Student: The target is a bacterial DUF4440 domain-containing protein: MKRTPMIAALALSTVSGATAQPQTVQPRAATSTEQAVRQQDERRIRAQITADTVALRRIYADDFLGIGPTGVVRGKADVIADFTSHALTYQSITTAEVRVRVYGSTAVETGRSTMVGRDRGKAVPRENRFTRVWVMKAGRWQLVANHYSVMTSQ

The starting minibinder is: MVELLKEAPDYYLFSVEYYDEDKGGGVIEYIKYEKGDKTPEEAARDIERMMRERERERERERERRR

Predicted structure:
Amino acid sequence: MKRTPMIAALALSTVSGATAQPQTVQPRAATSTEQAVRQQDERRIRAQITADTVALRRIYADDFLGIGPTGVVRGKADVIADFTSHALTYQSITTAEVRVRVYGSTAVETGRSTMVGRDRGKAVPRENRFTRVWVMKAGRWQLVANHYSVMTSQ
Amino acid sequence: MVELLKEAPDYYLFSVEYYDEDKGGGVIEYIKYEKGDKTPEEAARDIERMMRERERERERERERRR
Repeated sequence: MKRTPMIAALALSTVSGATAQPQTVQPRAATSTEQAVRQQDERRIRAQITADTVALRRIYADDFLGIGPTGVVRGKADVIADFTSHALTYQSITTAEVRVRVYGSTAVETGRSTMVGRDRGKAVPRENRFTRVWVMKAGRWQLVANHYSVMTSQ
Repeated sequence: MVELLKEAPDYYLFSVEYYDEDKGGGVIEYIKYEKGDKTPEEAARDIERMMRERERERERERERRR
């Protein structure tokens, strides 16, 4: 595997031949919590693409409620059934502009998503913005809400 | 950058990291590649080729706008 020198690598944004350390040393507890939430969302994305419902059951809170890009409301059982039955499939999912803000045991994640997939035979909307809400329960961040809005070309 | 994350009987799962100015910089994409008779190395090359073509198209579009 080749490592990317791209901006997404945090080391790039700071310091390869460094003159000065711009923002080094502060332990960033919010950053480590933000990273834990990001990692859970990455696990969720991978599980959706592979239809790994075992992983999805661990990530989605039992009281999860989501609103998809077309306004359809789904609870946890609906999400799991859609992947078990392959009524919803994804070929690829991209995230960008991701920010995580932590409020105690709750985190709000926002960003942009490009999705290639089908929902009951119909192409899912390709470009979306999202808000996701995560809560720390039972020692792990669980997804309690997910809301997509379709981006139009304006 | 293309990284193989998982091999299953009928697909590979890749992560792809790249820069896209129109999306605010760094982008991570997760791709399920249906493998057919391709090796992981052949699949990664296909993905790299696709990424290069997408970058060329983004450059052309930026030039037309300016």

Tutor: All structures and binding outcomes here are computed predictions, with no experiments behind them.

Student: What is the predicted effect of L13A on binding?

Tutor: Negative. Alanine removes most of a hydrophobic side chain from the binder's second strand. Neither version docks in a reliable position, so contacts cannot explain the loss. The starting sequence remains the working design.

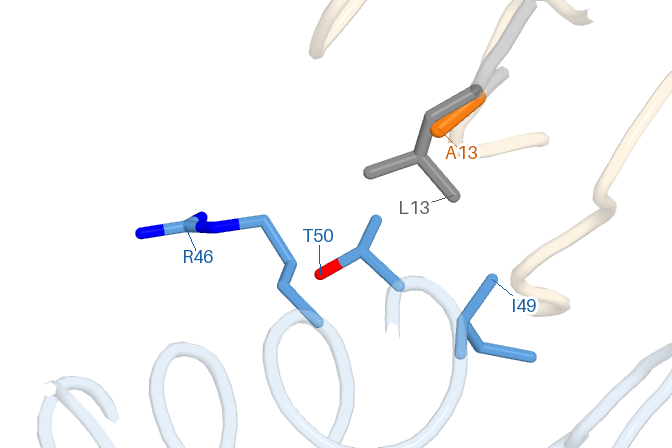
L13A near target R46, I49 and T50, with the old side chain gray, the new one orange and target residues blue. Here and below, any dashes link polar atoms that lie close in one sampled model; a bond that most other predictions lack is treated as absent in the text.

Student: Would K6Y tighten or loosen the modelled grip?

Tutor: Loosen it. An aromatic ring replaces a flexible, positive side chain on the first strand. The binder still has no trustworthy placement, leaving the cause open, and K6 stays.

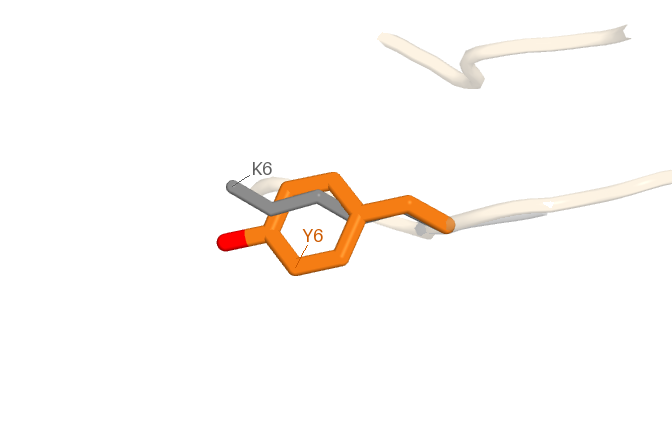
K6Y, with the old binder laid onto the new pose and no target residue close enough to draw.

Student: Is K6R/V27R/K32A predicted to be a help, a hindrance or neither?

Tutor: A hindrance. The first strand keeps its positive charge, while the third gains one at 27 and loses one at 32. Docking remains uncertain, and no single substitution can be blamed. All are dropped.

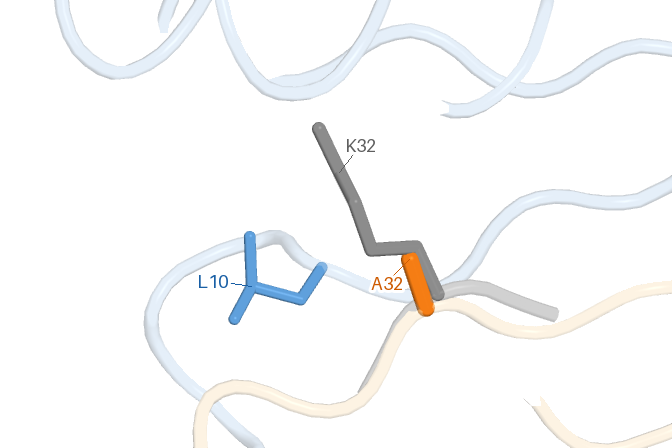
K32A near target L10, with the old binder laid onto the new pose.

Student: What is the expected affinity change for G26F/V27F/Y30F?

Tutor: None to speak of. The phenylalanines make the third strand more hydrophobic without giving the binder a definite place on the target. The working design is unchanged.

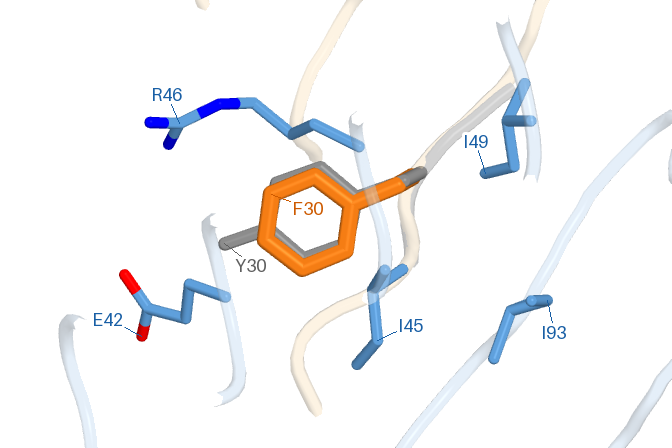
Y30F near target E42, I45, R46, I49 and I93.

Student: Is K6Y/E17V/K23Q favourable for predicted binding?

Tutor: No, unfavourable. It removes charges from the first strand, the second strand and a loop, with no dependable contacts to interpret. K6Y also loses alone, so it may contribute. The candidate is set aside.

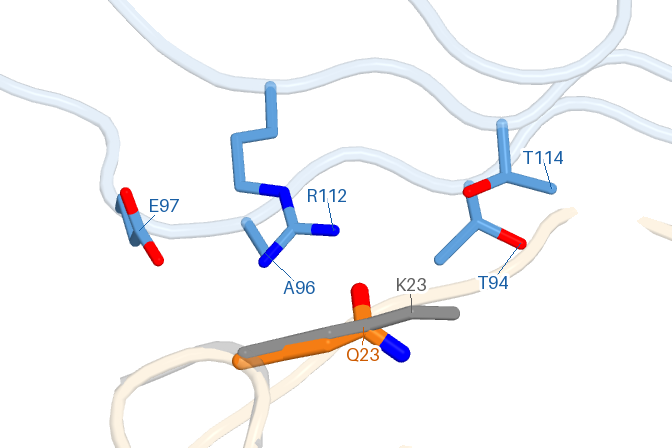
K23Q near target A96, E97 and R112, with the old binder laid onto the new pose.

Student: How does K23D affect computed binding?

Tutor: Neutral. Reversing this loop charge leaves the docking unresolved, so it says little about what the position prefers. K23 stays.

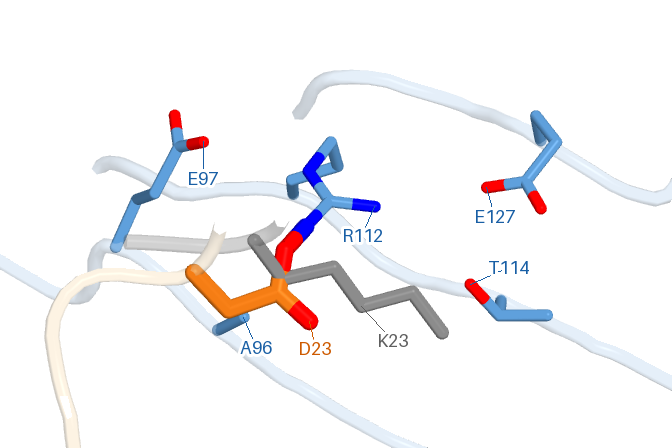
K23D near target A96, E97 and R112.

Student: Would V27A tighten or loosen the predicted hold?

Tutor: Tighten it. The binder now takes a well-defined position, with A27 on its third strand grazing target T94, T95 and A96. A smaller side chain may let the two strands approach closely enough to pair. This becomes the working design.

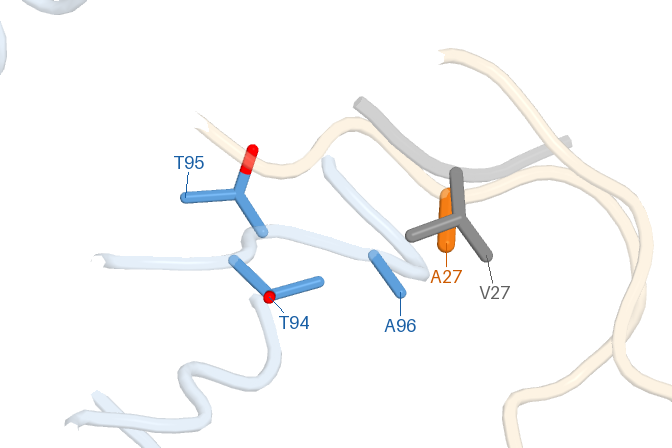
V27A beside target T94, T95 and A96.

Student: What is your verdict on Y30P?

Tutor: A large hindrance to predicted binding. Binder Y30 rests against E42, I45 and R46 on a target helix, while its backbone hydrogen-bonds to that of target I93. With proline, reliable docking disappears. Proline lacks both the aromatic ring and the backbone NH, so it probably disrupts packing and strand pairing together. Y30 stays.

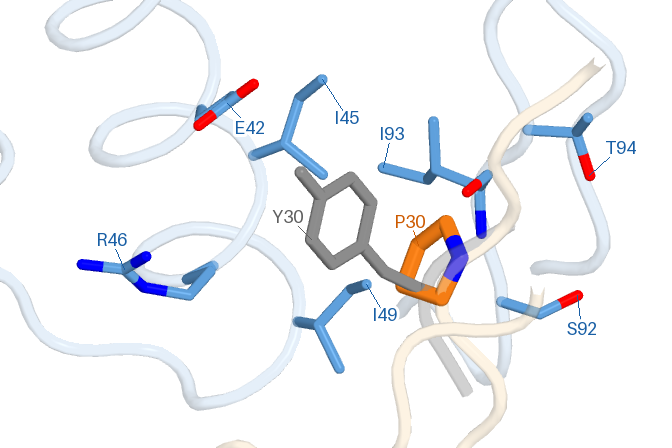
Y30P laid onto the earlier design's pose, near target E42, I45, R46 and I93.

Student: What affinity change is expected from K23I?

Tutor: An increase. The loop lysine lies against target A96 and R112, whereas isoleucine meets target E97. Removing a positive charge beside R112 may outweigh the loss of a hydrogen bond from binder D22's backbone to that arginine. K23I is kept.

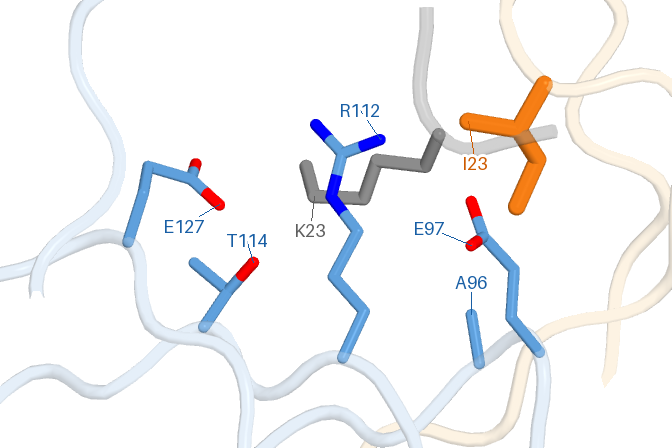
K23I near target A96, E97 and R112.

Student: Is I31S a favourable substitution?

Tutor: Yes, it is predicted to be. On the third strand, isoleucine only brushes target Q91 and S92, while serine sits against S92. The binder shifts, gaining a hydrogen bond from its K32 backbone to target Q91, though its Y30 loses packing with target R46. A small polar residue plausibly suits this polar stretch better. I31S is carried forward.

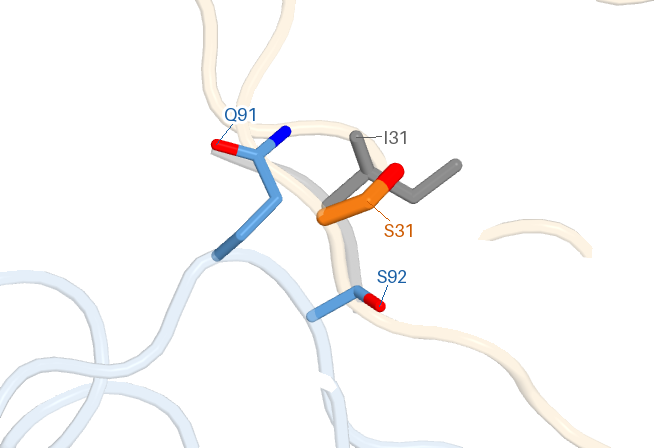
I31S beside target Q91 and S92.

Student: What is the effect of Y11S on modelled binding?

Tutor: Negative. The second-strand tyrosine makes only light contact with target T50, but serine makes no lasting contact and the binder moves. The ring may help position this edge of the interface or support the binder's own sheet. Y11 stays.

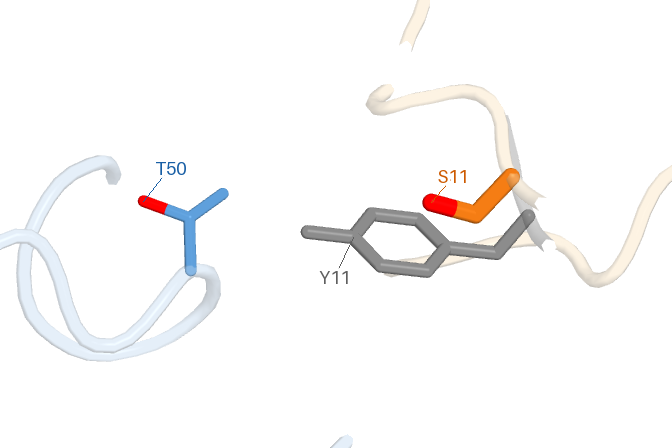
Y11S near target T50.

Student: Would L13Q tighten or loosen the grip?

Tutor: Loosen it greatly, by prediction. Binder L13 nestles against target R46 and I49, and with glutamine the binder has no reliable placement. Since alanine also loses here, the position seems to need both bulk and hydrophobicity to cover I49 and the arginine's hydrocarbon stem. L13 stays.

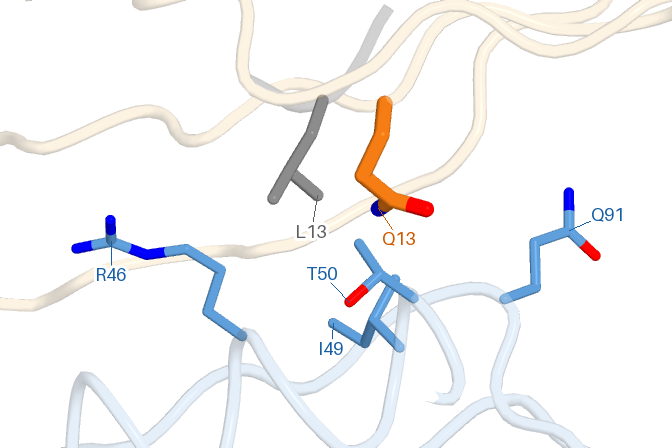
L13Q near target R46, I49, T50 and Q91.

Student: Is E48A a help, a hindrance or neither for predicted binding?

Tutor: Neither, really. This position lies on the binder's helix, where neither glutamate nor alanine consistently reaches the target. The candidate is not adopted.

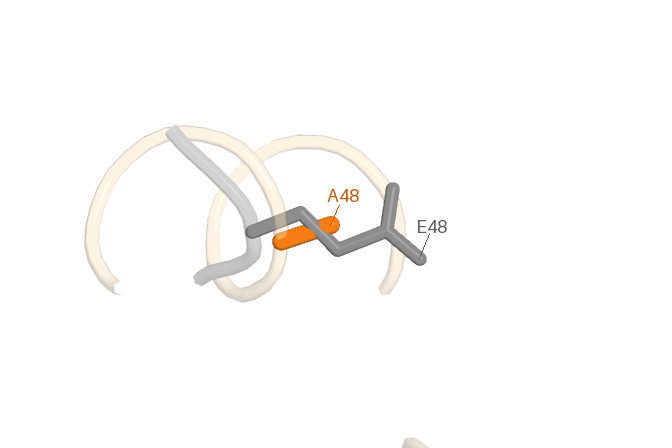
E48A, with no target residue close enough to draw.

Student: What is the expected affinity change for L5Q/E48A/R49K?

Tutor: An increase. On the first strand, glutamine leans on target R46 as leucine does, while binder positions 48 and 49 remain off the interface. The binder shifts, and its Y30 regains packing with R46. A polar amide may suit that arginine's surroundings, but the credit cannot be assigned: only E48A appears alone, and it is neutral. All three join the working design.

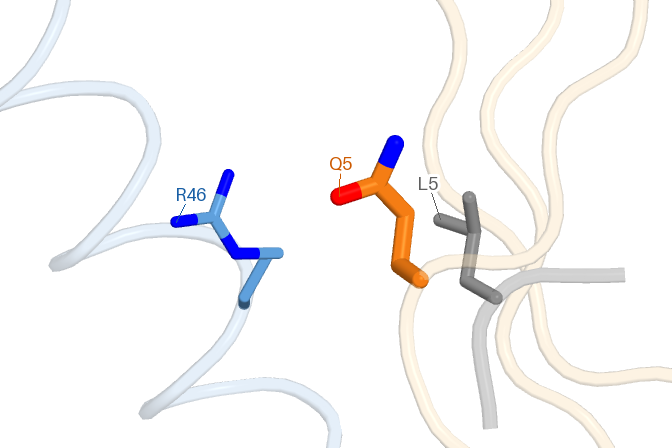
L5Q beside target R46.

Student: Is I23D favourable for computed binding?

Tutor: No, unfavourable. Isoleucine now skims target A96, E97 and R112. Aspartate presses against A96 and R112 and forms a salt bridge with the latter, while a shift settles binder A27 against A96. However, it also puts a negative charge near target E97, and that repulsion may outweigh the gains. With both charges nearby on the target, an uncharged residue seems to fit better than aspartate or lysine. I23 stays.

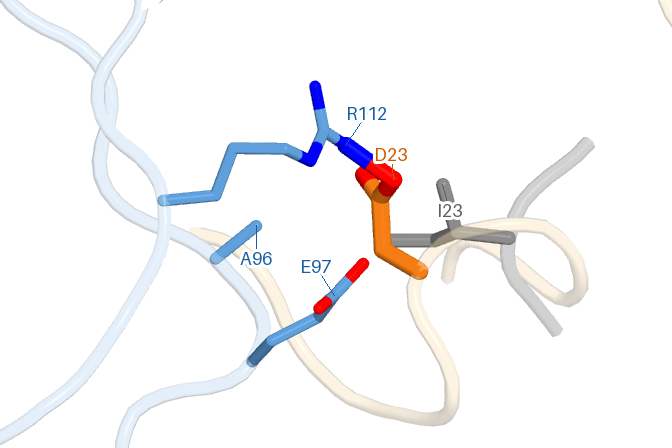
I23D near target A96, E97 and R112.

Student: What is the predicted effect of K6D/G26F/I28L?

Tutor: Neutral. Binder position 6 still grazes target T50, and F26 adds a faint contact with target T95 to those with A96 and E97. L28 retains the backbone hydrogen bond to T95 and reaches target E42, while a shift brings binder I23 against target R112. The added contacts yield no net benefit, for no evident reason, so the working design stands.

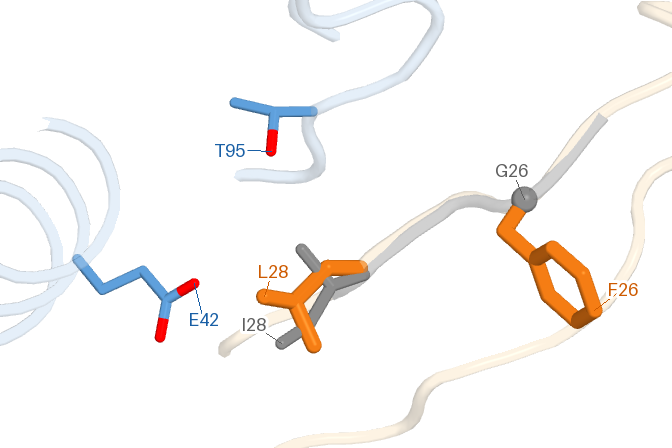
I28L and G26F near target E42 and T95.

Student: Would E17R/E21R/G26P tighten or loosen the modelled grip?

Tutor: Tighten it. On the second strand, E17 has no stable target contact, whereas R17 forms a salt bridge with target E42. Loop position 21 stays out of contact, and P26 lightly touches target T95 as well as the A96 and E97 that glycine reaches. The binder shifts, bringing its I23 against target R112. The charge pairing is a plausible cause, and proline may stiffen the third strand, but neither is isolated. All three are kept.

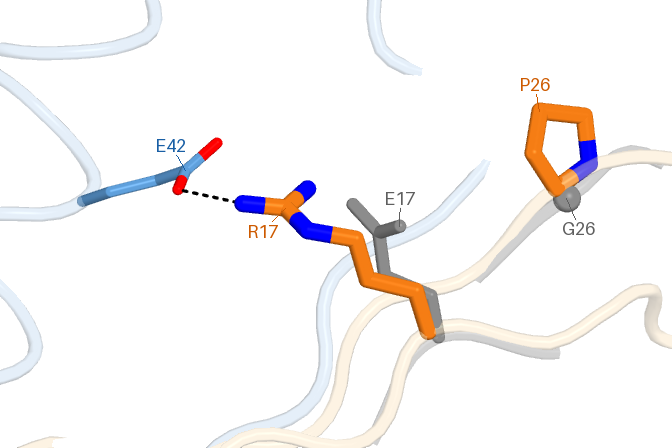
E17R and G26P, with target E42.

Student: Which design is best overall?

Tutor: That last candidate, carrying L5Q/E17R/E21R/K23I/G26P/V27A/I31S/E48A/R49K. It is predicted to bind far better than the start, with a confidently modelled interface. Its sequence is: MVELQKEAPDYYLFSVRYYDRDIGGPAIEYSKYEKGDKTPEEAARDIAKMMRERERERERERERRR

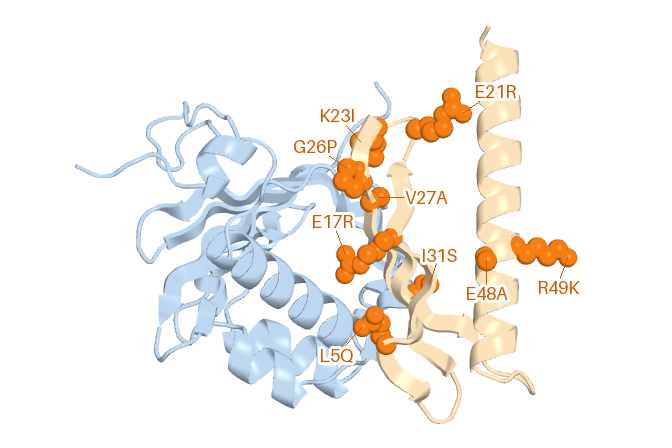
The whole final complex, with the target pale blue, the binder pale orange and side chains that differ from the start as orange spheres.

Student: What does this target want from a binder?

Tutor: The predictions favour a strand that pairs with the target's own, through backbone hydrogen bonds from binder I28, Y30 and K32 to target T95, I93 and Q91, with binder E29 against target T94. Small side chains appear to help that approach: alanine at 27 and serine at 31.

Against the target helix, they favour substantial side chains: aromatic Y30, which covers E42, I45 and R46 and hydrogen-bonds to E42 and R46, hydrophobic L13 on R46 and I49, and Y11 on T50. Binder Q5 beside target R46 and positive R17 opposite target E42 also fit, though their support comes only from combined substitutions. Loop position 23, next to target E97 and R112, does best with uncharged isoleucine.

They disfavour proline at binder position 30, a small or polar residue at 13, serine at 11 and a charge at 23, even one that makes a salt bridge.